Tuning a minibinder against a Bacillaceae transposase-like protein

The binder covers a largely helical surface of its target, a transposase-like protein from Bacillaceae. This surface is rich in lysine and arginine, with a nonpolar patch and an adjoining loop. The binder has 93 residues and meets it through its first two helices.

Target sequence: MAKYGGKFKLMLVREYQEGKLGYNPLAEKYGMKSSAQLKRWVKVYEKFGAEGLVRKKHKETYSVPIQA

Starting binder: SSDDTKQEVQNLILDVPEMADYVLKLKSKKARDKAENDAIDIIIDSILRIGGDKRKARDLAIKRAKAVKASPLSAKEKFELILEILRNLRAAA

All structures and changes in binding described here come from computation, not experiment. Each design is made from the baseline, the best sequence so far, and compared with it. Mutations are always in the binder.

1. Q: What does S46→D do in helix 2, where the serine hydrogen-bonds to target R40? A: The design ranks far worse, and the starting binder remains the baseline. D46 forms a salt bridge with R40, so the contacts alone do not explain the loss. There may be little room for anything larger than serine.

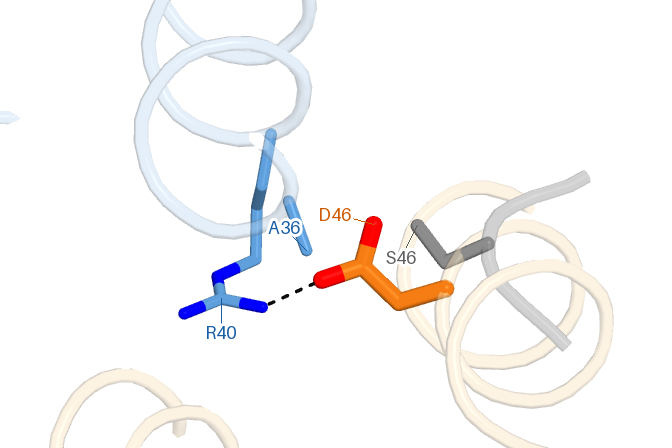
S46→D, with the old side chain in gray, the new one in orange, and target A36 and R40 in blue. Dashes in these pictures mark polar contacts in a single prediction; the discussion ignores those that don't recur across predictions.

2. Q: In helix 1, L14 touches target K3, while D15 pairs with target K9 and R40 and hydrogen-bonds to W41. In helix 2, R49 lies near target K39 and K43. How do L14→D, D15→E and R49→D fare together? A: They are expected to enhance affinity, and all three enter the baseline. D14 has no lasting contact, E15 keeps R40 and W41 while trading K9 for a hydrogen bond to target Q37, and D49 pairs with K43. Turning repulsion into attraction at position 49 plausibly helps, but no mutation can be credited alone.

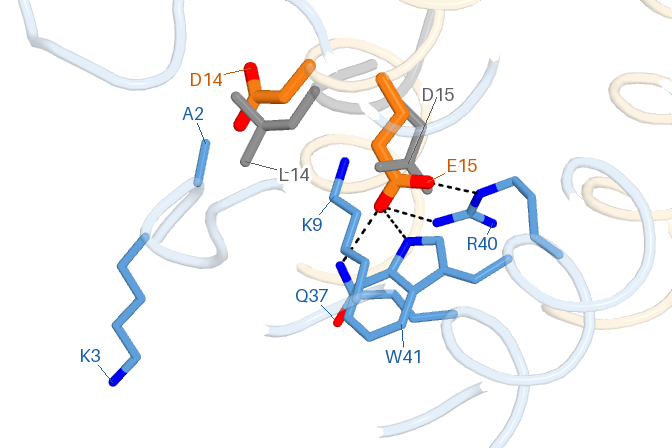
D15→E and L14→D with target K3, K9, Q37, R40 and W41.

3. Q: E18, in helix 1, forms a salt bridge with target K9 and rests against R55. What follows from E18→I? A: This design ranks better and becomes the baseline. I18 lies against target G52, L53, V54 and R55. Binder M19 gains contact with target F48, while binder A35 loses it. Nonpolar packing along this stretch probably outweighs the lost salt bridge.

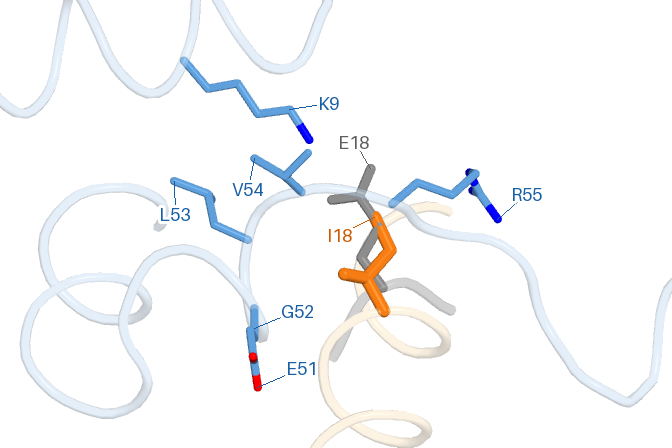
E18→I with target K9 and E51 through R55.

4. Q: What happens with Q7→E, I18→D and D38→E? Q7 has no regular partner, I18 covers target G52 through R55, and D38, in helix 2, touches target K47 and F48. A: The combination ranks worse. E7 pairs with target K33, E38 keeps the same neighbors, and the binder shifts. D18 forms a salt bridge with R55 but leaves G52 through V54, which may cost more than the new charge pairs return.

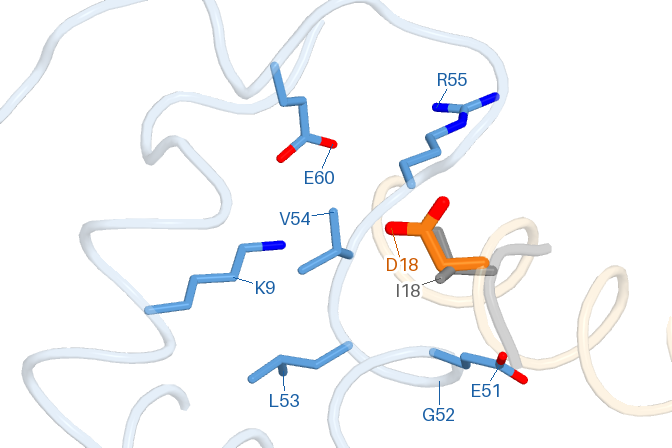
I18→D with target K9 and E51 through R55.

5. Q: In the current baseline, S46 only grazes target R40. How does S46→T compare? A: It is expected to reduce affinity sharply. T46 presses against R40, and binder N11 gains a hydrogen bond to target Q37 as binder E15 loses its own. Contacts with target G52 and A36 also disappear. The added methyl group may crowd the interface, and branching near the backbone suits helices poorly.

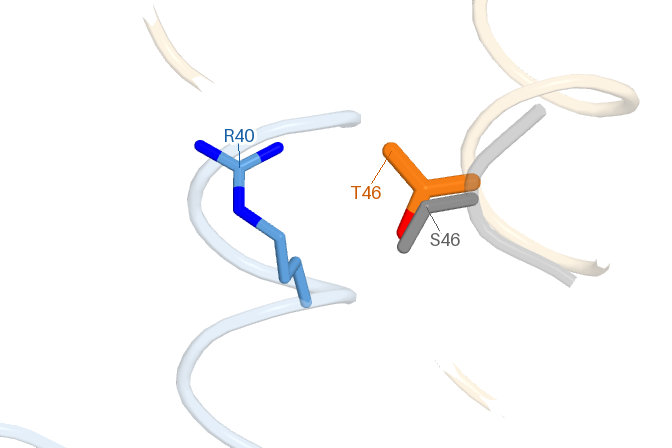
S46→T beside target R40.

6. Q: E15 engages target Q37, R40 and W41, I18 covers target G52 through R55, and D49 meets target A36 and K43. What comes of E15→I, I18→L and D49→S? A: The result ranks far worse, and the binder cannot be placed reliably on the target. Removing two acids that face positive residues is a likely cause, though the three effects cannot be separated.

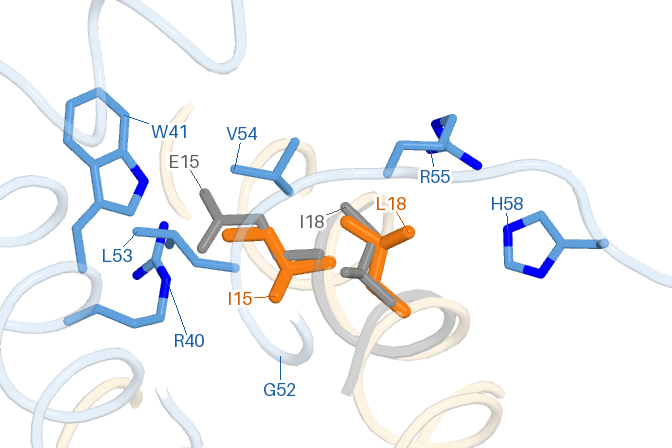
I18→L and E15→I, overlaid on the baseline pose, with target R40, W41 and G52 through R55.

7. Q: How does S46→D fare in the current baseline, where the serine makes only glancing contact with target R40? A: It ranks worse here too. D46 again pairs with R40. Binder E15 gains target K9 but loses Q37, and binder D49 leaves target A36. The aspartate seems to gain its salt bridge at the expense of the surrounding fit.

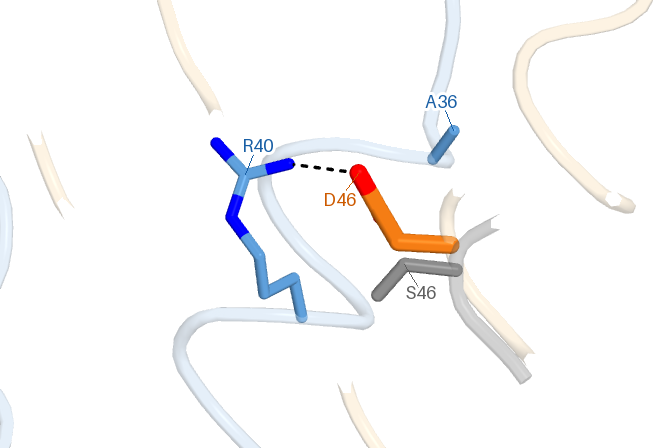
S46→D beside target A36 and R40.

8. Q: What about S46→E, which puts a longer acid in place of the serine brushing target R40? A: A large drop in affinity is expected. No dependable bound structure emerges, so new contacts are unknown. Together with aspartate and threonine, glutamate suggests that size matters more here than complementary charge.

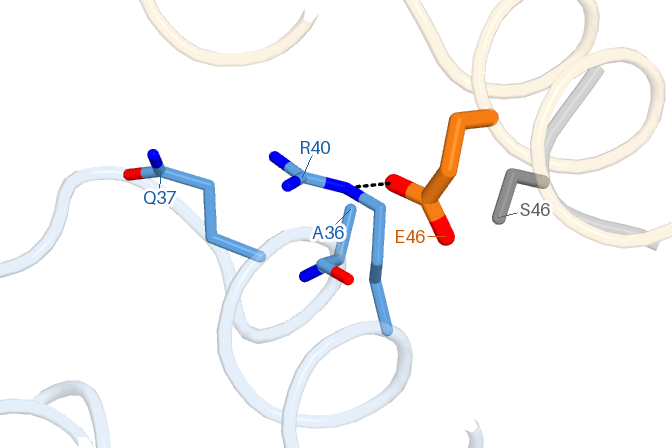
S46→E with target A36, Q37 and R40.

9. Q: L12 leans on target R40, A35 skims target F48, and I42 sits against target K43, V44 and K47. What is the effect of L12→F, A35→G and I42→Y? A: The design ranks far worse, with no trustworthy placement. Two bulky rings could obstruct the interface, and glycine could loosen helix 2, but this design cannot distinguish those causes.

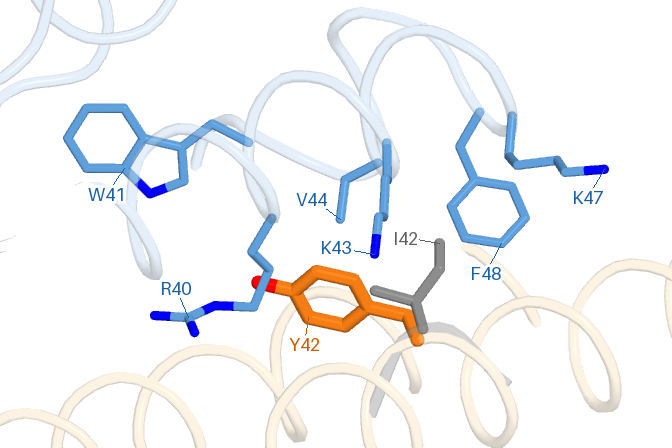
I42→Y, overlaid on the baseline pose, with target R40, K43, V44, K47 and F48.

10. Q: What does I42→Y do alone, at the point where helix 2 meets target K43, V44 and K47? A: It is expected to reduce affinity greatly, and the bound arrangement is again uncertain. Tyrosine is probably too bulky for the space isoleucine fills. This mutation could account for the previous result, although that does not show its two companions to be harmless.

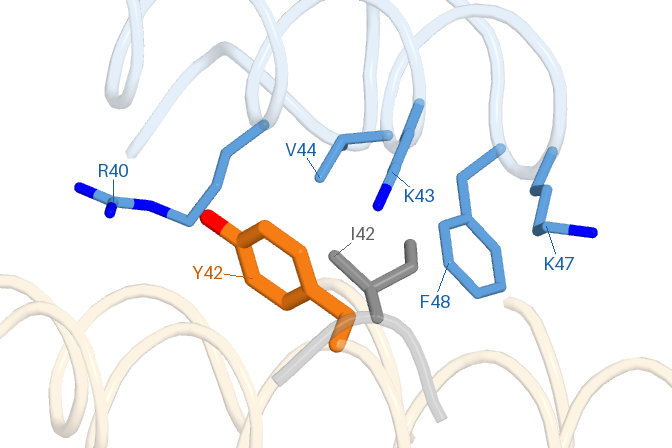
I42→Y with target R40, K43, V44, K47 and F48.

11. Q: D21 has no persistent contact, A35 lies at the edge of target F48, and D38 touches target K47 and F48. Where do D21→N, A35→W and D38→Y rank? A: Together they rank worse than the baseline. N21 remains unengaged, W35 meets F48 and hydrogen-bonds to the K47 backbone, and Y38 keeps both neighbors. Elsewhere, binder E15 loses target Q37 and binder Y22 loses target G52, while other contacts form. These mixed changes offer no clear explanation.

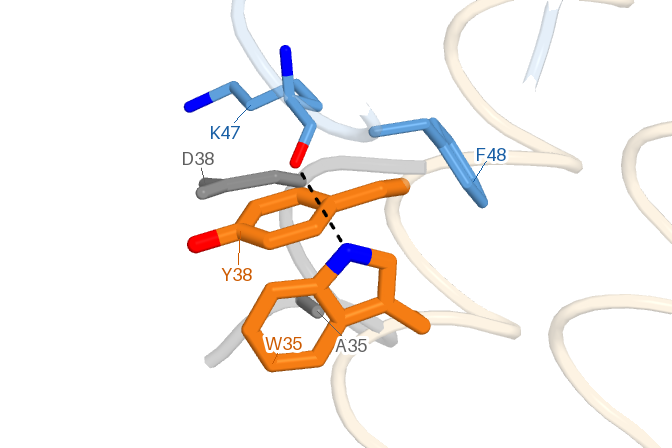
D38→Y and A35→W beside target K47 and F48.

12. Q: I18 lies along target G52 through R55. How does the design respond to I18→H? A: Affinity is expected to fall. H18 touches L53, V54 and R55 and hydrogen-bonds to the L53 backbone, but it misses G52, and binder M19 loses target F48. A flat, polar ring apparently fits less well than a branched hydrocarbon.

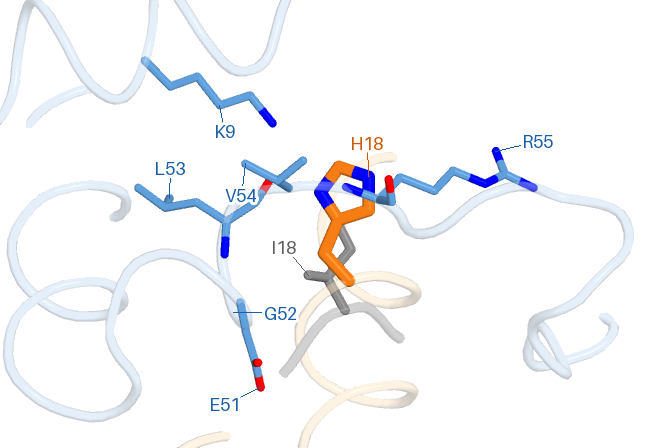
I18→H with target G52, L53, V54 and R55.

13. Q: And I18→Y, replacing the same isoleucine against target G52 through R55? A: This design also ranks worse. Y18 retains only R55. Binder E15 gains a salt bridge to target K9 but loses the one to R40 and its hydrogen bond to Q37, and binder M19 leaves target F48. The large ring seems unable to settle where isoleucine does.

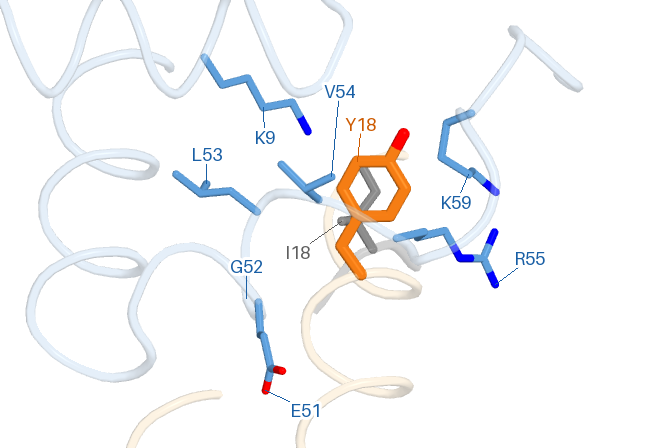
I18→Y with target K9 and E51 through R55.

14. Q: E15 hydrogen-bonds to target Q37 and W41 and forms a salt bridge with R40. What does E15→G bring? A: The design ranks far worse and yields no reliable complex. Glycine has no side chain to supply these interactions and tends to destabilize helices, so both effects may contribute.

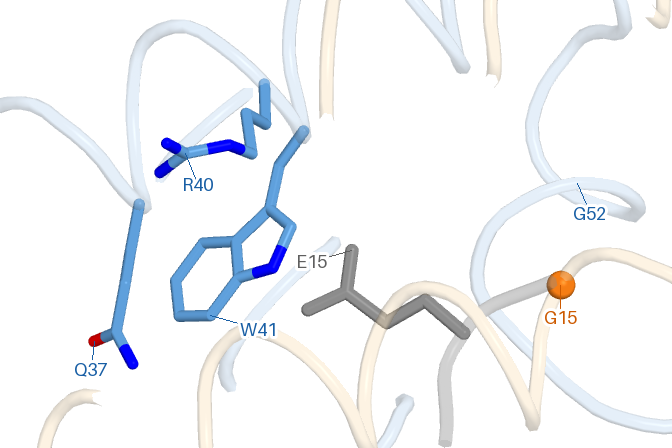
E15→G with target Q37, R40 and W41.

15. Q: L12 touches target R40, I18 covers target G52 through R55, and A39 sits against target F48. How do L12→E, I18→E and A39→M compare? A: They are expected to reduce affinity substantially. E12 pairs with R40, E18 pairs with target K9, and M39 still touches F48. However, the binder shifts, and its M19 loses target V44 and F48. The added salt bridges probably cannot replace the lost nonpolar packing.

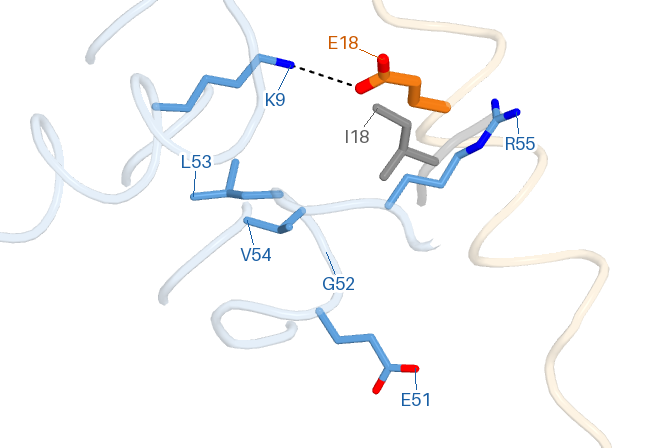
I18→E with target K9 and E51 through R55.

16. Q: What results from N11→D, E15→D and I18→D in helix 1? N11 touches target Q37, E15 engages target Q37, R40 and W41, and I18 spans target G52 through R55. A: This set ranks far worse. D11 keeps Q37, D15 pairs with target K9 and R40, and D18 pairs with K9 and R55. Binder M19 loses target F48, and contacts with target S34 and A36 go too. The clustered acids may repel one another and be costly to strip of water.

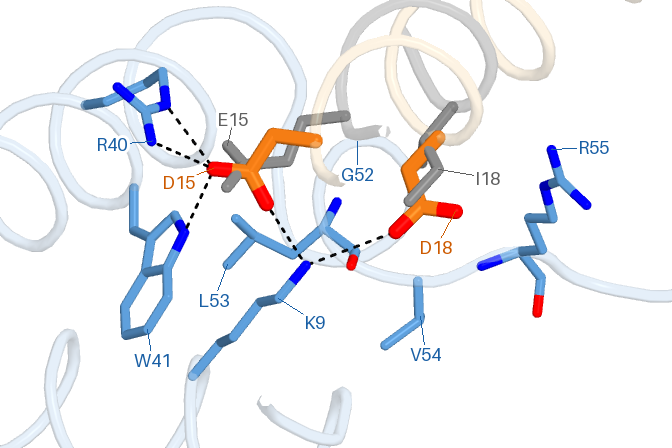
I18→D and E15→D with target K9, R40, W41 and G52 through R55.

17. Q: M19, in helix 1, rests on target V44 and F48. What does M19→I change? A: The ranking is about the same, and the baseline keeps methionine. I19 holds both contacts, while binder A35 gains F48 and binder I18 loses target G52. Either nonpolar side chain appears able to cover this patch.

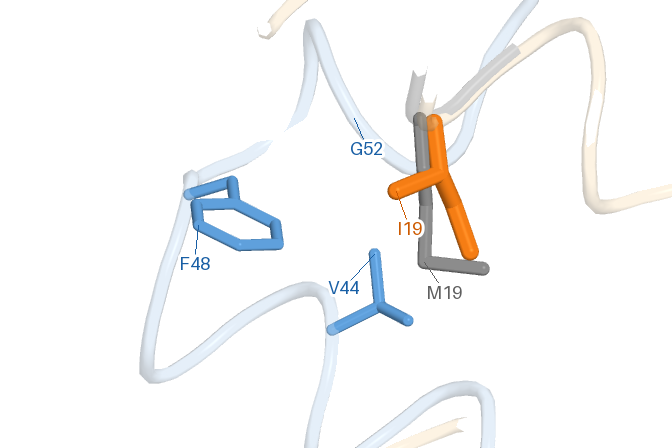
M19→I with target V44, F48 and G52.

18. Q: How does E15→Y fare, given the glutamate's bonds to target Q37, R40 and W41? A: Predicted affinity drops steeply, and the binder's position is unresolved. Tyrosine lacks the negative charge and adds bulk. Since glycine also fares poorly, loss of the carboxylate is the simplest shared explanation.

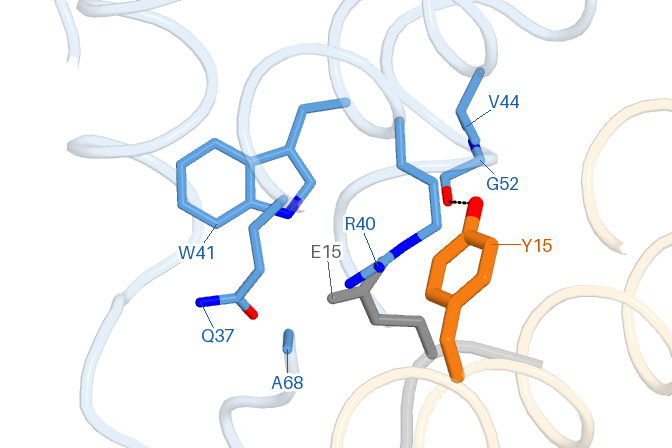
E15→Y with target Q37, R40, W41 and V44.

19. Q: Y22, in helix 1, lies against target F48, E51 and G52. What happens when Y22→F removes its hydroxyl? A: Expected affinity is essentially unchanged, and tyrosine stays in the baseline. F22 keeps all three neighbors, although binder I18 loses G52. The ring, more than its hydroxyl, seems to do the work.

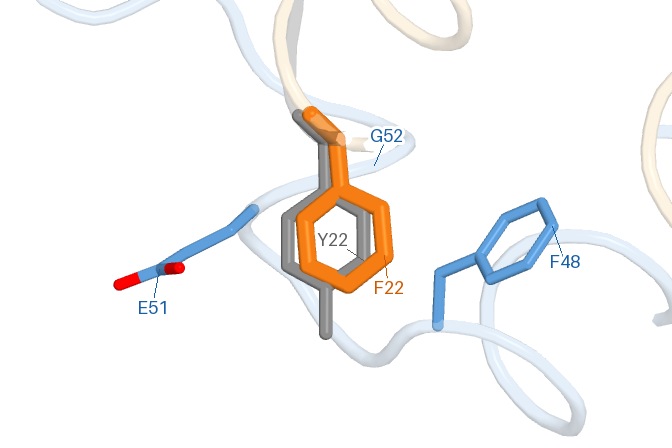
Y22→F with target F48, E51 and G52.

The best overall is design 3, which carries L14→D, D15→E, E18→I and R49→D. It ranks far better than the starting binder, and its interface is predicted with confidence.

Final binder: SSDDTKQEVQNLIDEVPIMADYVLKLKSKKARDKAENDAIDIIIDSILDIGGDKRKARDLAIKRAKAVKASPLSAKEKFELILEILRNLRAAA

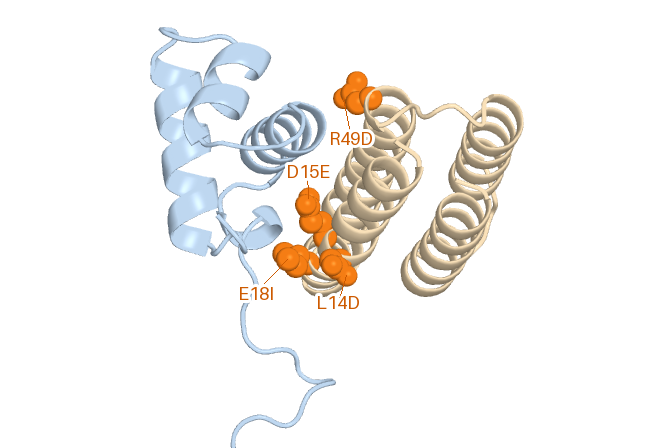
The final complex, with the target in pale blue, the binder in pale orange, and side chains that differ from the start as orange spheres.

For this target, the predictions favor a few well-placed acids around a nonpolar center. Binder E15 links target Q37, R40 and W41, while binder D45 and D49 pair with target K43. At binder position 18, isoleucine is preferred over glutamate, histidine and tyrosine for covering target G52 through R55. The patch around target V44 and F48 is met by binder I42, by methionine or isoleucine at 19, and by tyrosine or phenylalanine at 22. Binder position 46, beside target R40, does best as the small serine.

The predictions disfavor removing the acid at 15, placing tyrosine at 42, or enlarging 46. They also argue against adding acids merely because the target is positive: designs that gain salt bridges while giving up the packing of binder I18 consistently rank worse.